# Point mutations in a minibinder against a TfoX N-terminal domain-containing protein

The target was a bacterial TfoX N-terminal domain-containing protein.

Target sequence: MAYSENIAQRIRSSLEHLANVEEKKMFGSLAFMVNGKMCLTAGPKRMMCRIDPKLHEQEVRKIGCSTVVMRGRNYKGYIHVQEENLKQENDFEHWIELALDFNEQLTSKGK

Starting minibinder sequence: QHQQPYSDEEVQFWADRGLQLSDDQLEAFLNYFEREPNSESTRQFVLAVMLRVLIVLARQGSRRARRLLRRVQRLIRAQ

The predicted pose of the binder on its target:
């Protein structure tokens, strides 16, 4: 049960400006909870991003991306991005921005 | 900052993940959870996920899952 420390540190650094980030080890992943809502996870060779479900179909078409599917359920808005497709900083920043935008939507509605 | 408990969707997401793990992996995770300090929010979340996973596995006949389920139930009631 080992997530990529490289991915984890890159996520951690991208979120350091936020006040309410918790890291939780869950079943071999490191989940980044922002304001109590799951935002991103680091896995062994990939990152998972929770984004606005309305954007799922367009974003999942990017190279190295796939829908999270577990036990026959498609998790719309949950996208795995392979580590090798995050080498370019702009690509990585794209996913972080989408995940934080959606997290903000979830947090604002919870007010 | 006071936050609502994690949603049922988040609990179910991780329960689906947990249902793909072996009994050994689930036991190792529960042991890890009990050794680490956890916020009340984290405690409630982890126990909800583990309960959901272990009820299913125990119903399917796993004796190890039944024992782990009893551990989780005790942790919930100890609050």
């Amino acid at each position: 049960m080992a997530y990529s420390e490289n991915i984890a540190q890159r996520i951690r650094s991208s979120l350091e400006h936020l006040a309410n980030v918790e890291e939780k080890k869950m079943f071999g992943s490191l989940a980044f909870m922002v304001n109590g809502k799951m935002c991103l996870t680091a896995g062994p060779k990939r990152m998972m991003c929770r984004i606005d479900p309305k954007l799922h179909e367009q974003e999942v078409r990017k190279i190295g991306c796939s829908t999270v599917v577990m036990r026959g359920r498609n998790y719309k808005g949950y996208i795995h991005v392979q580590e090798e497709n995050l080498k370019q900083e702009n690509d990585f920043e794209h996913w972080i921005e989408l995940a934080l935008d959606f997290n903000e939507q979830l947090t604002s509605k919870g007010k | 900052q006071h936050q609502q408990p994690y949603s049922d969707e988040e609990v179910q997401f991780w329960a689906d993940r947990g249902l793909q793990l072996s009994d050994d992996q689930l036991e190792a995770f529960l042991n890890y959870f009990e050794r680490e300090p956890n916020s009340e929010s984290t405690r409630q979340f982890v126990l909800a996920v583990m309960l959901r996973v272990l009820i299913v596995l125990a119903r399917q006949g796993s004796r190890r899952a039944r024992r782990l389920l009893r551990r989780v139930q005790r942790l919930i009631r100890a609050q």

Nothing here was measured; every structure and every effect on binding is a computed prediction.

Trial 1. E10Y was expected to leave affinity about where it was. In the starting design, Glu10 on the binder's first helix formed a salt bridge with target Arg50 and a hydrogen bond to the backbone of target Met38. Tyrosine gave up both and lay against target Met33, Lys37 and Met38, while binder Gln20 and Tyr32 picked up hydrogen bonds elsewhere. The new contacts may have roughly paid for the lost polar ones. The starting design remained the parent.

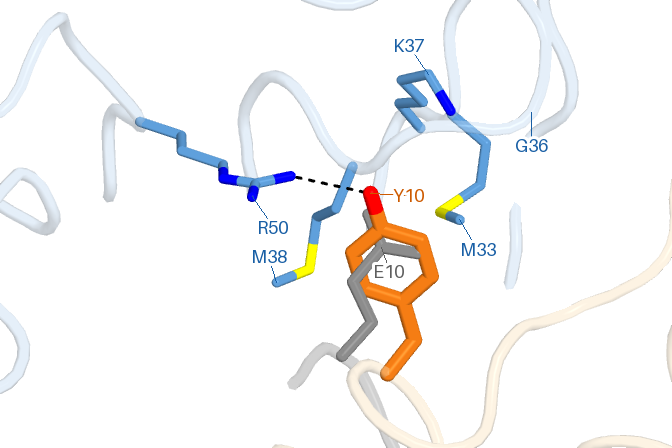
E10Y beside target Met33, Lys37, Met38 and Arg50, with the old side chain in gray, the new one in orange and target residues in blue. In every panel, a dashed line is a polar contact in that particular model; only those that persist from model to model count as bonds in the text.

Trial 2. F29R, in the binder's second helix, was expected to reduce affinity and was not kept. The phenylalanine had rested against target Met26 and Phe27. Arginine still touched Phe27, hydrogen-bonded to its backbone and reached target Met1, but it let go of Met26, and binder Leu26 and Tyr32 lost their own contacts nearby. A flexible, charged side chain was probably a poor substitute for a ring on this hydrophobic patch, even with an added hydrogen bond.

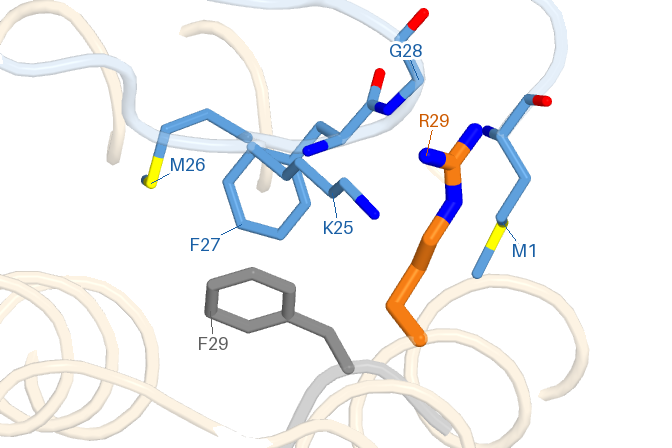
F29R with target Met1, Lys25, Met26 and Phe27.

Trial 3. Reduced affinity was the prediction for L21F, so the leucine stayed. Binder Leu21, in the loop after the first helix, was one of several side chains gathered around target Phe27. Phenylalanine preserved that contact and added target Met1, while farther away binder Tyr6 came off target Met33 and Gly36. The larger ring may have fitted the cluster less comfortably, but the local contacts offered no clear explanation.

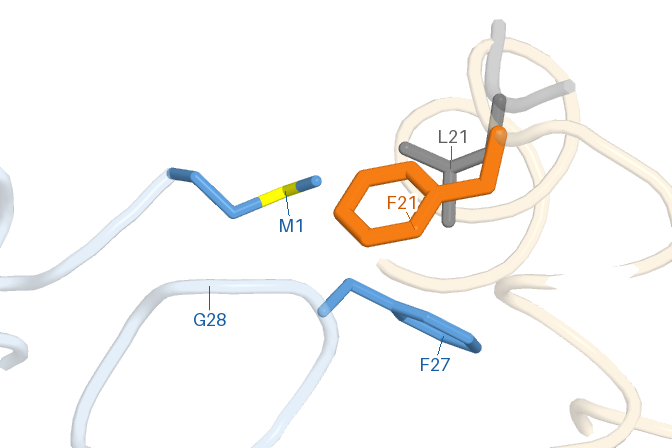
L21F next to target Met1, Phe27 and Gly28.

Trial 4. With E9R, no real change in affinity was expected. Glu9, on the binder's first helix, only grazed target Arg50 and Tyr78 in this parent. Arginine lay against target Tyr75 and hydrogen-bonded to the backbone of target Asn74, while binder Arg17 and Leu26 lost touch with target Phe27. Tolerance of a full charge reversal suggested that little depended on this side chain. The parent was retained.

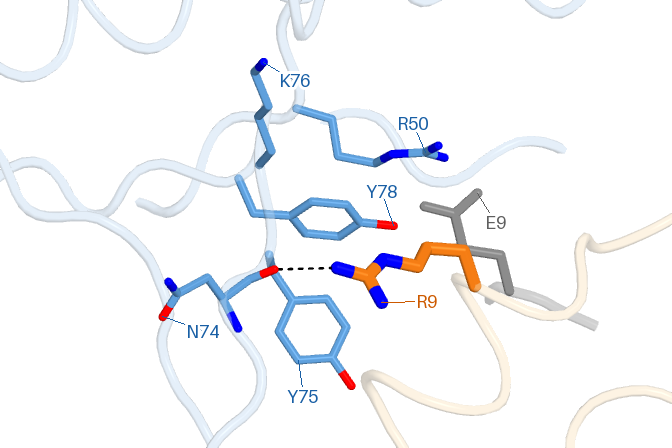
E9R among target Arg50, Asn74, Tyr75 and Tyr78.

Trial 5. W14Y was expected to lower affinity and was set aside. From the first helix, binder Trp14 spanned target Met26, Met38 and Thr41, all on strands. Tyrosine held both methionines and touched target Phe27 but no longer reached Thr41. At the same time, binder Phe45 moved from target Met26 to Met33, and binder Leu26 left target Phe27. The cost could have come from the smaller ring, from the rearranged packing around it, or from both.

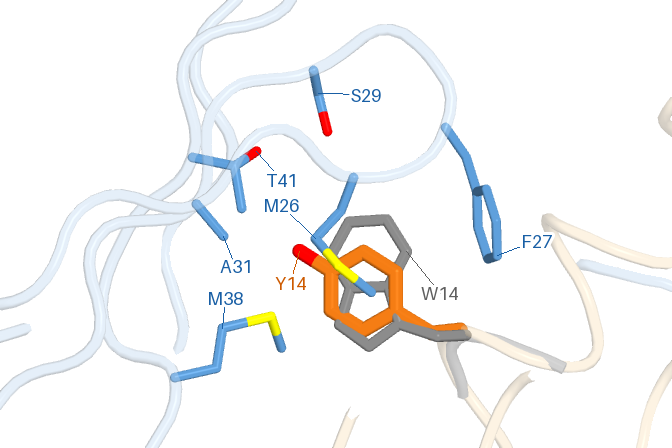
W14Y with target Met26, Phe27, Met38 and Thr41.

Trial 6. Y32E was expected to enhance affinity greatly, and this variant became the parent. Tyr32, on the binder's second helix, had leaned on target Lys25. The glutamate itself hardly reached that lysine; the new salt bridge to it came from binder Glu36 in the following loop. Across the interface, binder Gln20 settled against target Met70 and hydrogen-bonded to the backbone of target Arg71. Extra negative charge near Lys25 plausibly suited this edge of the site better than an aromatic ring. Similar Gln20 contacts had appeared with E10Y to no net benefit, so they were unlikely to explain so large a gain alone.

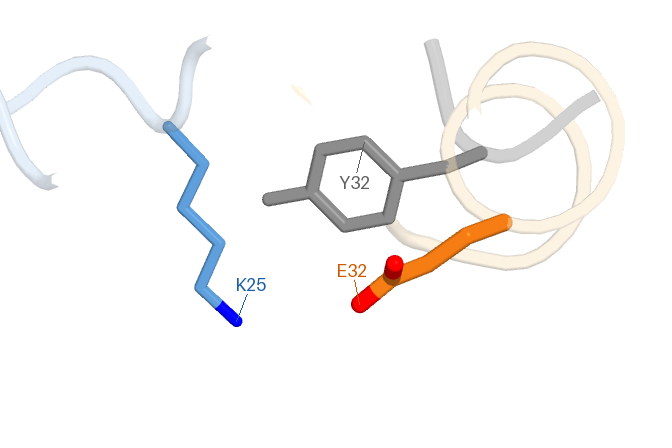
Y32E and target Lys25.

Trial 7. Enhanced affinity was expected from E10D, which was carried forward alongside Y32E. Aspartate kept both polar interactions of binder Glu10, the salt bridge to target Arg50 and the hydrogen bond to the backbone of target Met38, while its packing shifted from target Lys37 to Met33. Binder Phe45 also gained target Met33, binder Asp16 traded packing against target Arg71 for Tyr75, and binder Ser39 lost a hydrogen bond to target Glu22. With one methylene fewer, aspartate may have made the same bonds at a smaller cost in flexibility, or let the helix sit more snugly on the strands.

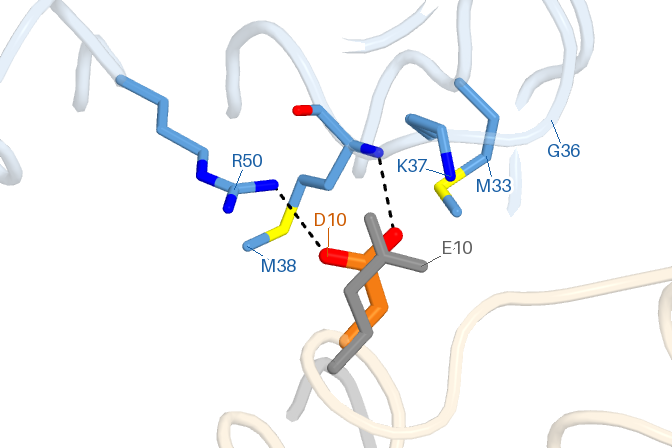
E10D beside target Met33, Lys37, Met38 and Arg50.

Trial 8. S41Y, on the binder's third helix, was expected to reduce affinity relative to the new parent and was dropped. The serine hydroxyl had hydrogen-bonded to target Glu22 and Lys24. Tyrosine made neither bond and simply rested against Glu22. Binder Ser39 and Thr42 formed hydrogen bonds to that glutamate, apparently without making up the difference. These charged strand residues seemed better served by a hydroxyl close to the binder's backbone than by one at the far end of a bulky ring.

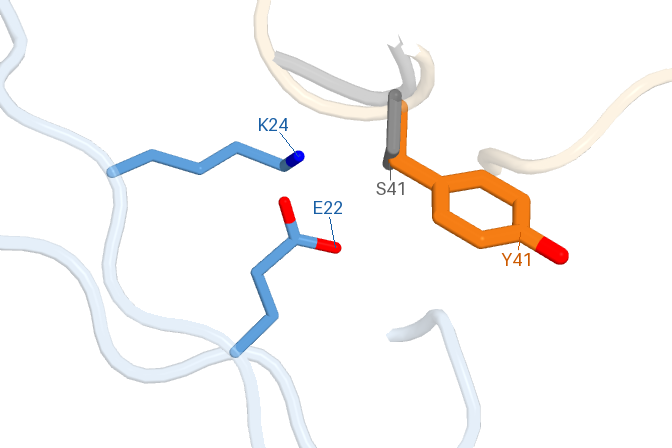
S41Y with target Glu22 and Lys24.

Trial 9. R17H made no appreciable difference to expected affinity, and the parent stood. Arg17, on the binder's first helix, lay against target Phe27 and Met70 without forming a salt bridge to the target. Histidine touched the same two residues and disturbed nothing else. The arginine therefore appeared to contribute mainly packing surface, which a largely neutral ring could also supply.

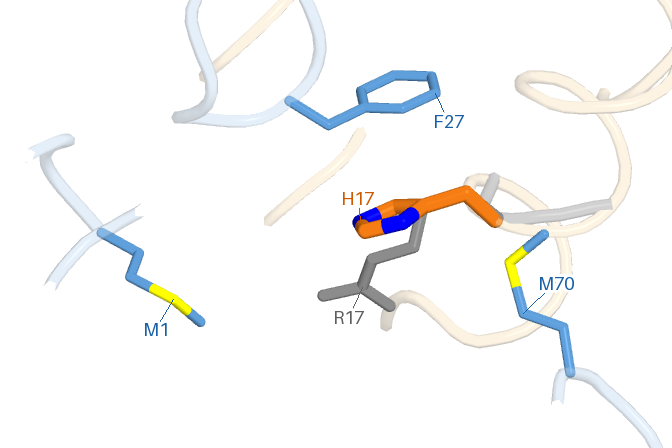
R17H near target Phe27 and Met70.

Trial 10. For W14F, affinity was predicted to stay close to the parent's. In this background binder Trp14 covered target Met26, Ser29, Ala31, Met38 and Thr41. Phenylalanine retained the nonpolar members of that set, Met26, Ala31 and Met38, and binder Arg17 gained a hydrogen bond to the backbone of target Phe27. Covering the hydrophobic part of the patch seemed to be enough here. With no advantage to the mutation, tryptophan was kept.

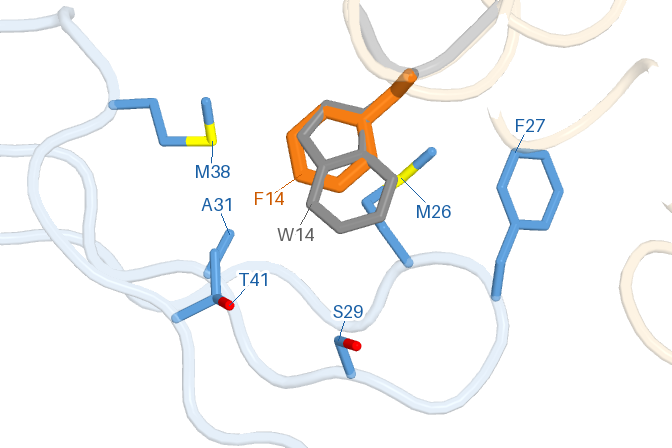
W14F with target Met26, Ser29, Ala31, Met38 and Thr41.

Trial 11. R17K was expected to be neutral for affinity and was not adopted. Lysine lay along target Phe27 and Met70 as arginine had, and the only loss was the contact between binder Asp10 and target Met33. Taken with the histidine variant, this suggested that binder position 17 had no particular need for a guanidinium group, since all three side chains reached the same nonpolar surfaces.

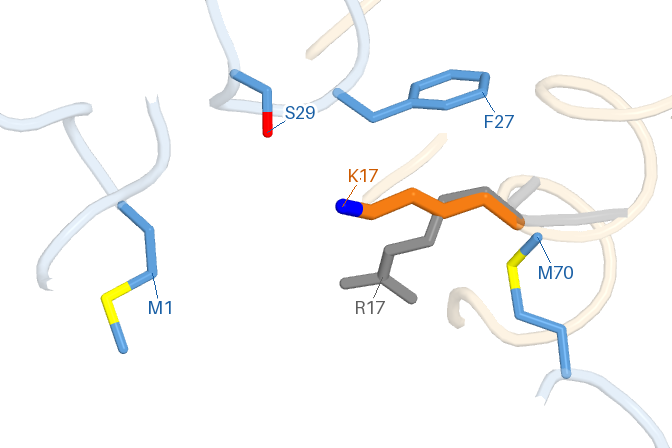
R17K alongside target Phe27, Ser29 and Met70.

Trial 12. E9D left the expected affinity essentially unchanged. In this parent, binder Glu9 formed a salt bridge with target Arg50, and aspartate maintained it. Binder Ser39 and Thr42 also gained hydrogen bonds to target Glu22, with no evident benefit. The shortening that had helped at binder position 10 thus did nothing next door, perhaps because residue 9 lacked a bond to the target backbone that would make its reach matter. Glutamate stayed.

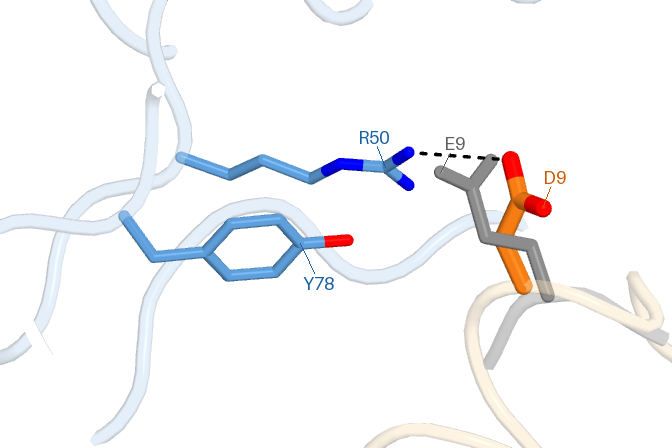
E9D with target Arg50 and Tyr78.

Trial 13. E9Y was expected neither to enhance nor to reduce affinity, so the parent was unchanged. Tyrosine lost the salt bridge to target Arg50 and found no lasting contact in its place. That bridge was apparently dispensable, possibly because binder Asp10 already paired with the same arginine. Ion pairs at the rim of an interface often add little, as water solvates the separated charges well.

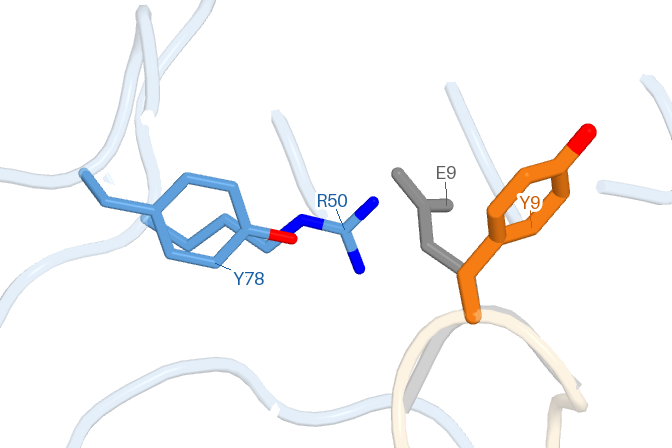
E9Y shown with target Arg50 and Tyr78.

Trial 14. Affinity was expected to hold steady with F29H. Histidine kept the phenylalanine's contacts with target Met26 and Phe27 and added a hydrogen bond to the backbone of Phe27. Arginine had bonded to that backbone too, in the starting design, but had lost Met26 and fared worse. Although the parents differed, the comparison suggested that a ring lying across both target residues mattered more than the hydrogen bond. Binder Phe29 was retained.

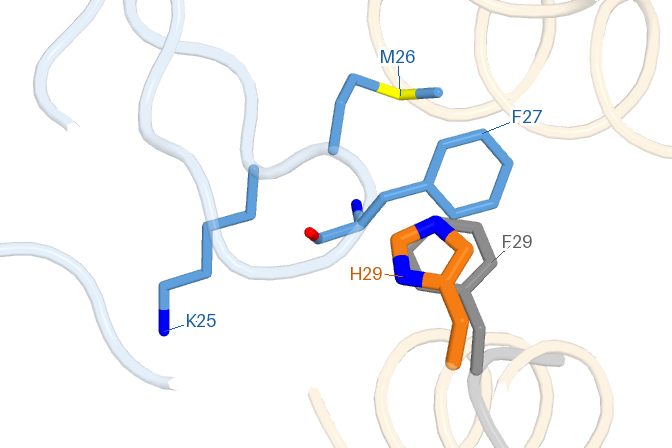
F29H beside target Lys25, Met26 and Phe27.

Trial 15. W14Y, now made in the parent carrying Y32E + E10D, was expected to have little effect on affinity and was not taken forward. Tyrosine again touched target Met26, Phe27 and Met38, giving up the tryptophan's contacts with target Ser29, Ala31 and Thr41. Binder Phe45 lost target Met33 but this time stayed on Met26, and binder Leu26 stayed on target Phe27. The survival of that surrounding packing may explain why a mutation that was costly in trial 5 was tolerated here.

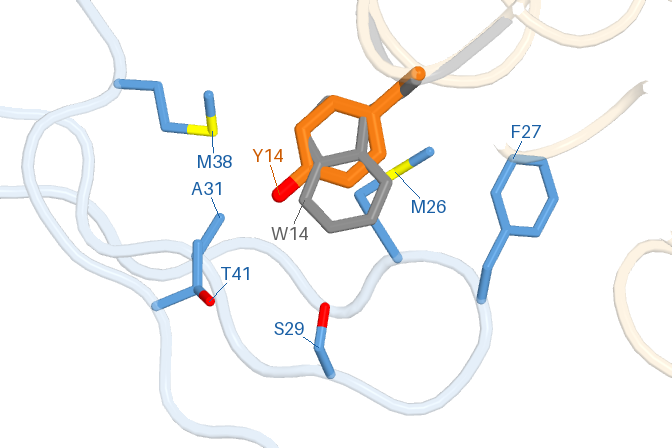
W14Y among target Met26, Phe27, Ser29, Ala31, Met38 and Thr41.

Trial 16. M50A brought no meaningful shift in expected affinity. Met50, on the binder's third helix, had touched target Phe27, whereas alanine made no stable contact with the target. Binder Arg17, Leu21, Leu26, Phe29 and Val49 still surrounded that ring, which probably made the methionine's share redundant. The mutation was not kept.

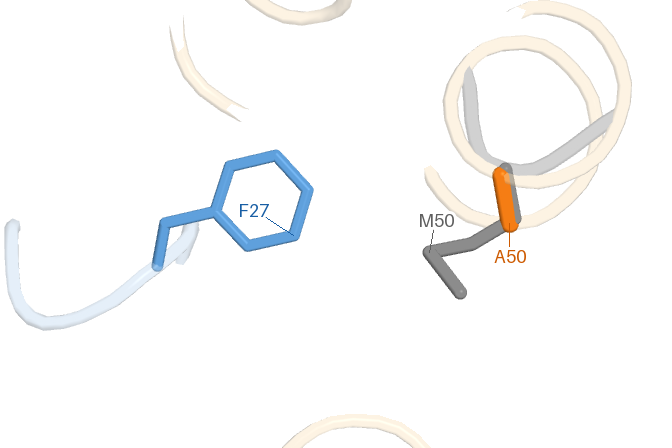
M50A and target Phe27.

The best design overall was the Y32E + E10D variant, which was expected to have greatly enhanced affinity over the starting design and had a confidently predicted interface.

Final sequence: QHQQPYSDEDVQFWADRGLQLSDDQLEAFLNEFEREPNSESTRQFVLAVMLRVLIVLARQGSRRARRLLRRVQRLIRAQ

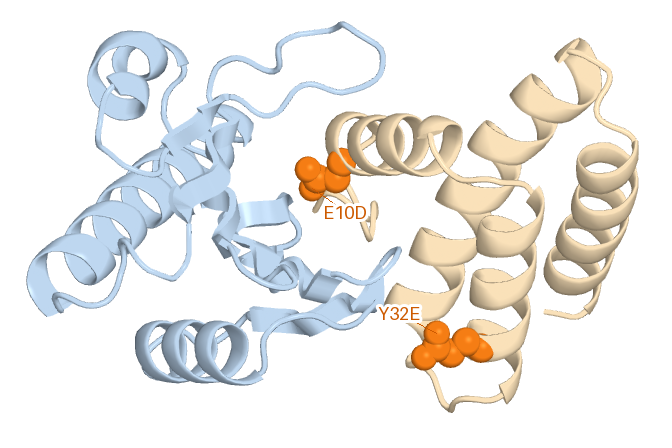
The whole final complex, with the target in pale blue, the binder in pale orange and the side chains changed by Y32E + E10D as orange spheres.

The predictions favored a binder that covered the target's hydrophobic surface. Target Phe27 was enclosed by side chains from all three binder helices, with a ring preferred at binder position 29, leucine preferred to phenylalanine at 21, and arginine, lysine or histidine all acceptable at 17. Target Met26 and Met38 took an aromatic residue at binder position 14, where tryptophan was the safest choice, although phenylalanine and tyrosine matched it in the improved parent. Binder Phe13 lay against target Met38, Met48, Val68, Met70, Tyr75 and Tyr78, and binder Asp16 paired with target Arg71 and Arg73. Both looked central, but neither was mutated.

Around that core, the predictions favored compact polar side chains on the binder: aspartate at 10 for target Arg50 and the Met38 backbone, glutamate at 32 near target Lys25, and serine at 41 for target Glu22 and Lys24. Binder positions 9 and 50 tolerated every replacement tried. The changes to avoid, on these predictions, were arginine at 29, bulky rings at 21 and 41, and tyrosine at 14 in the starting background.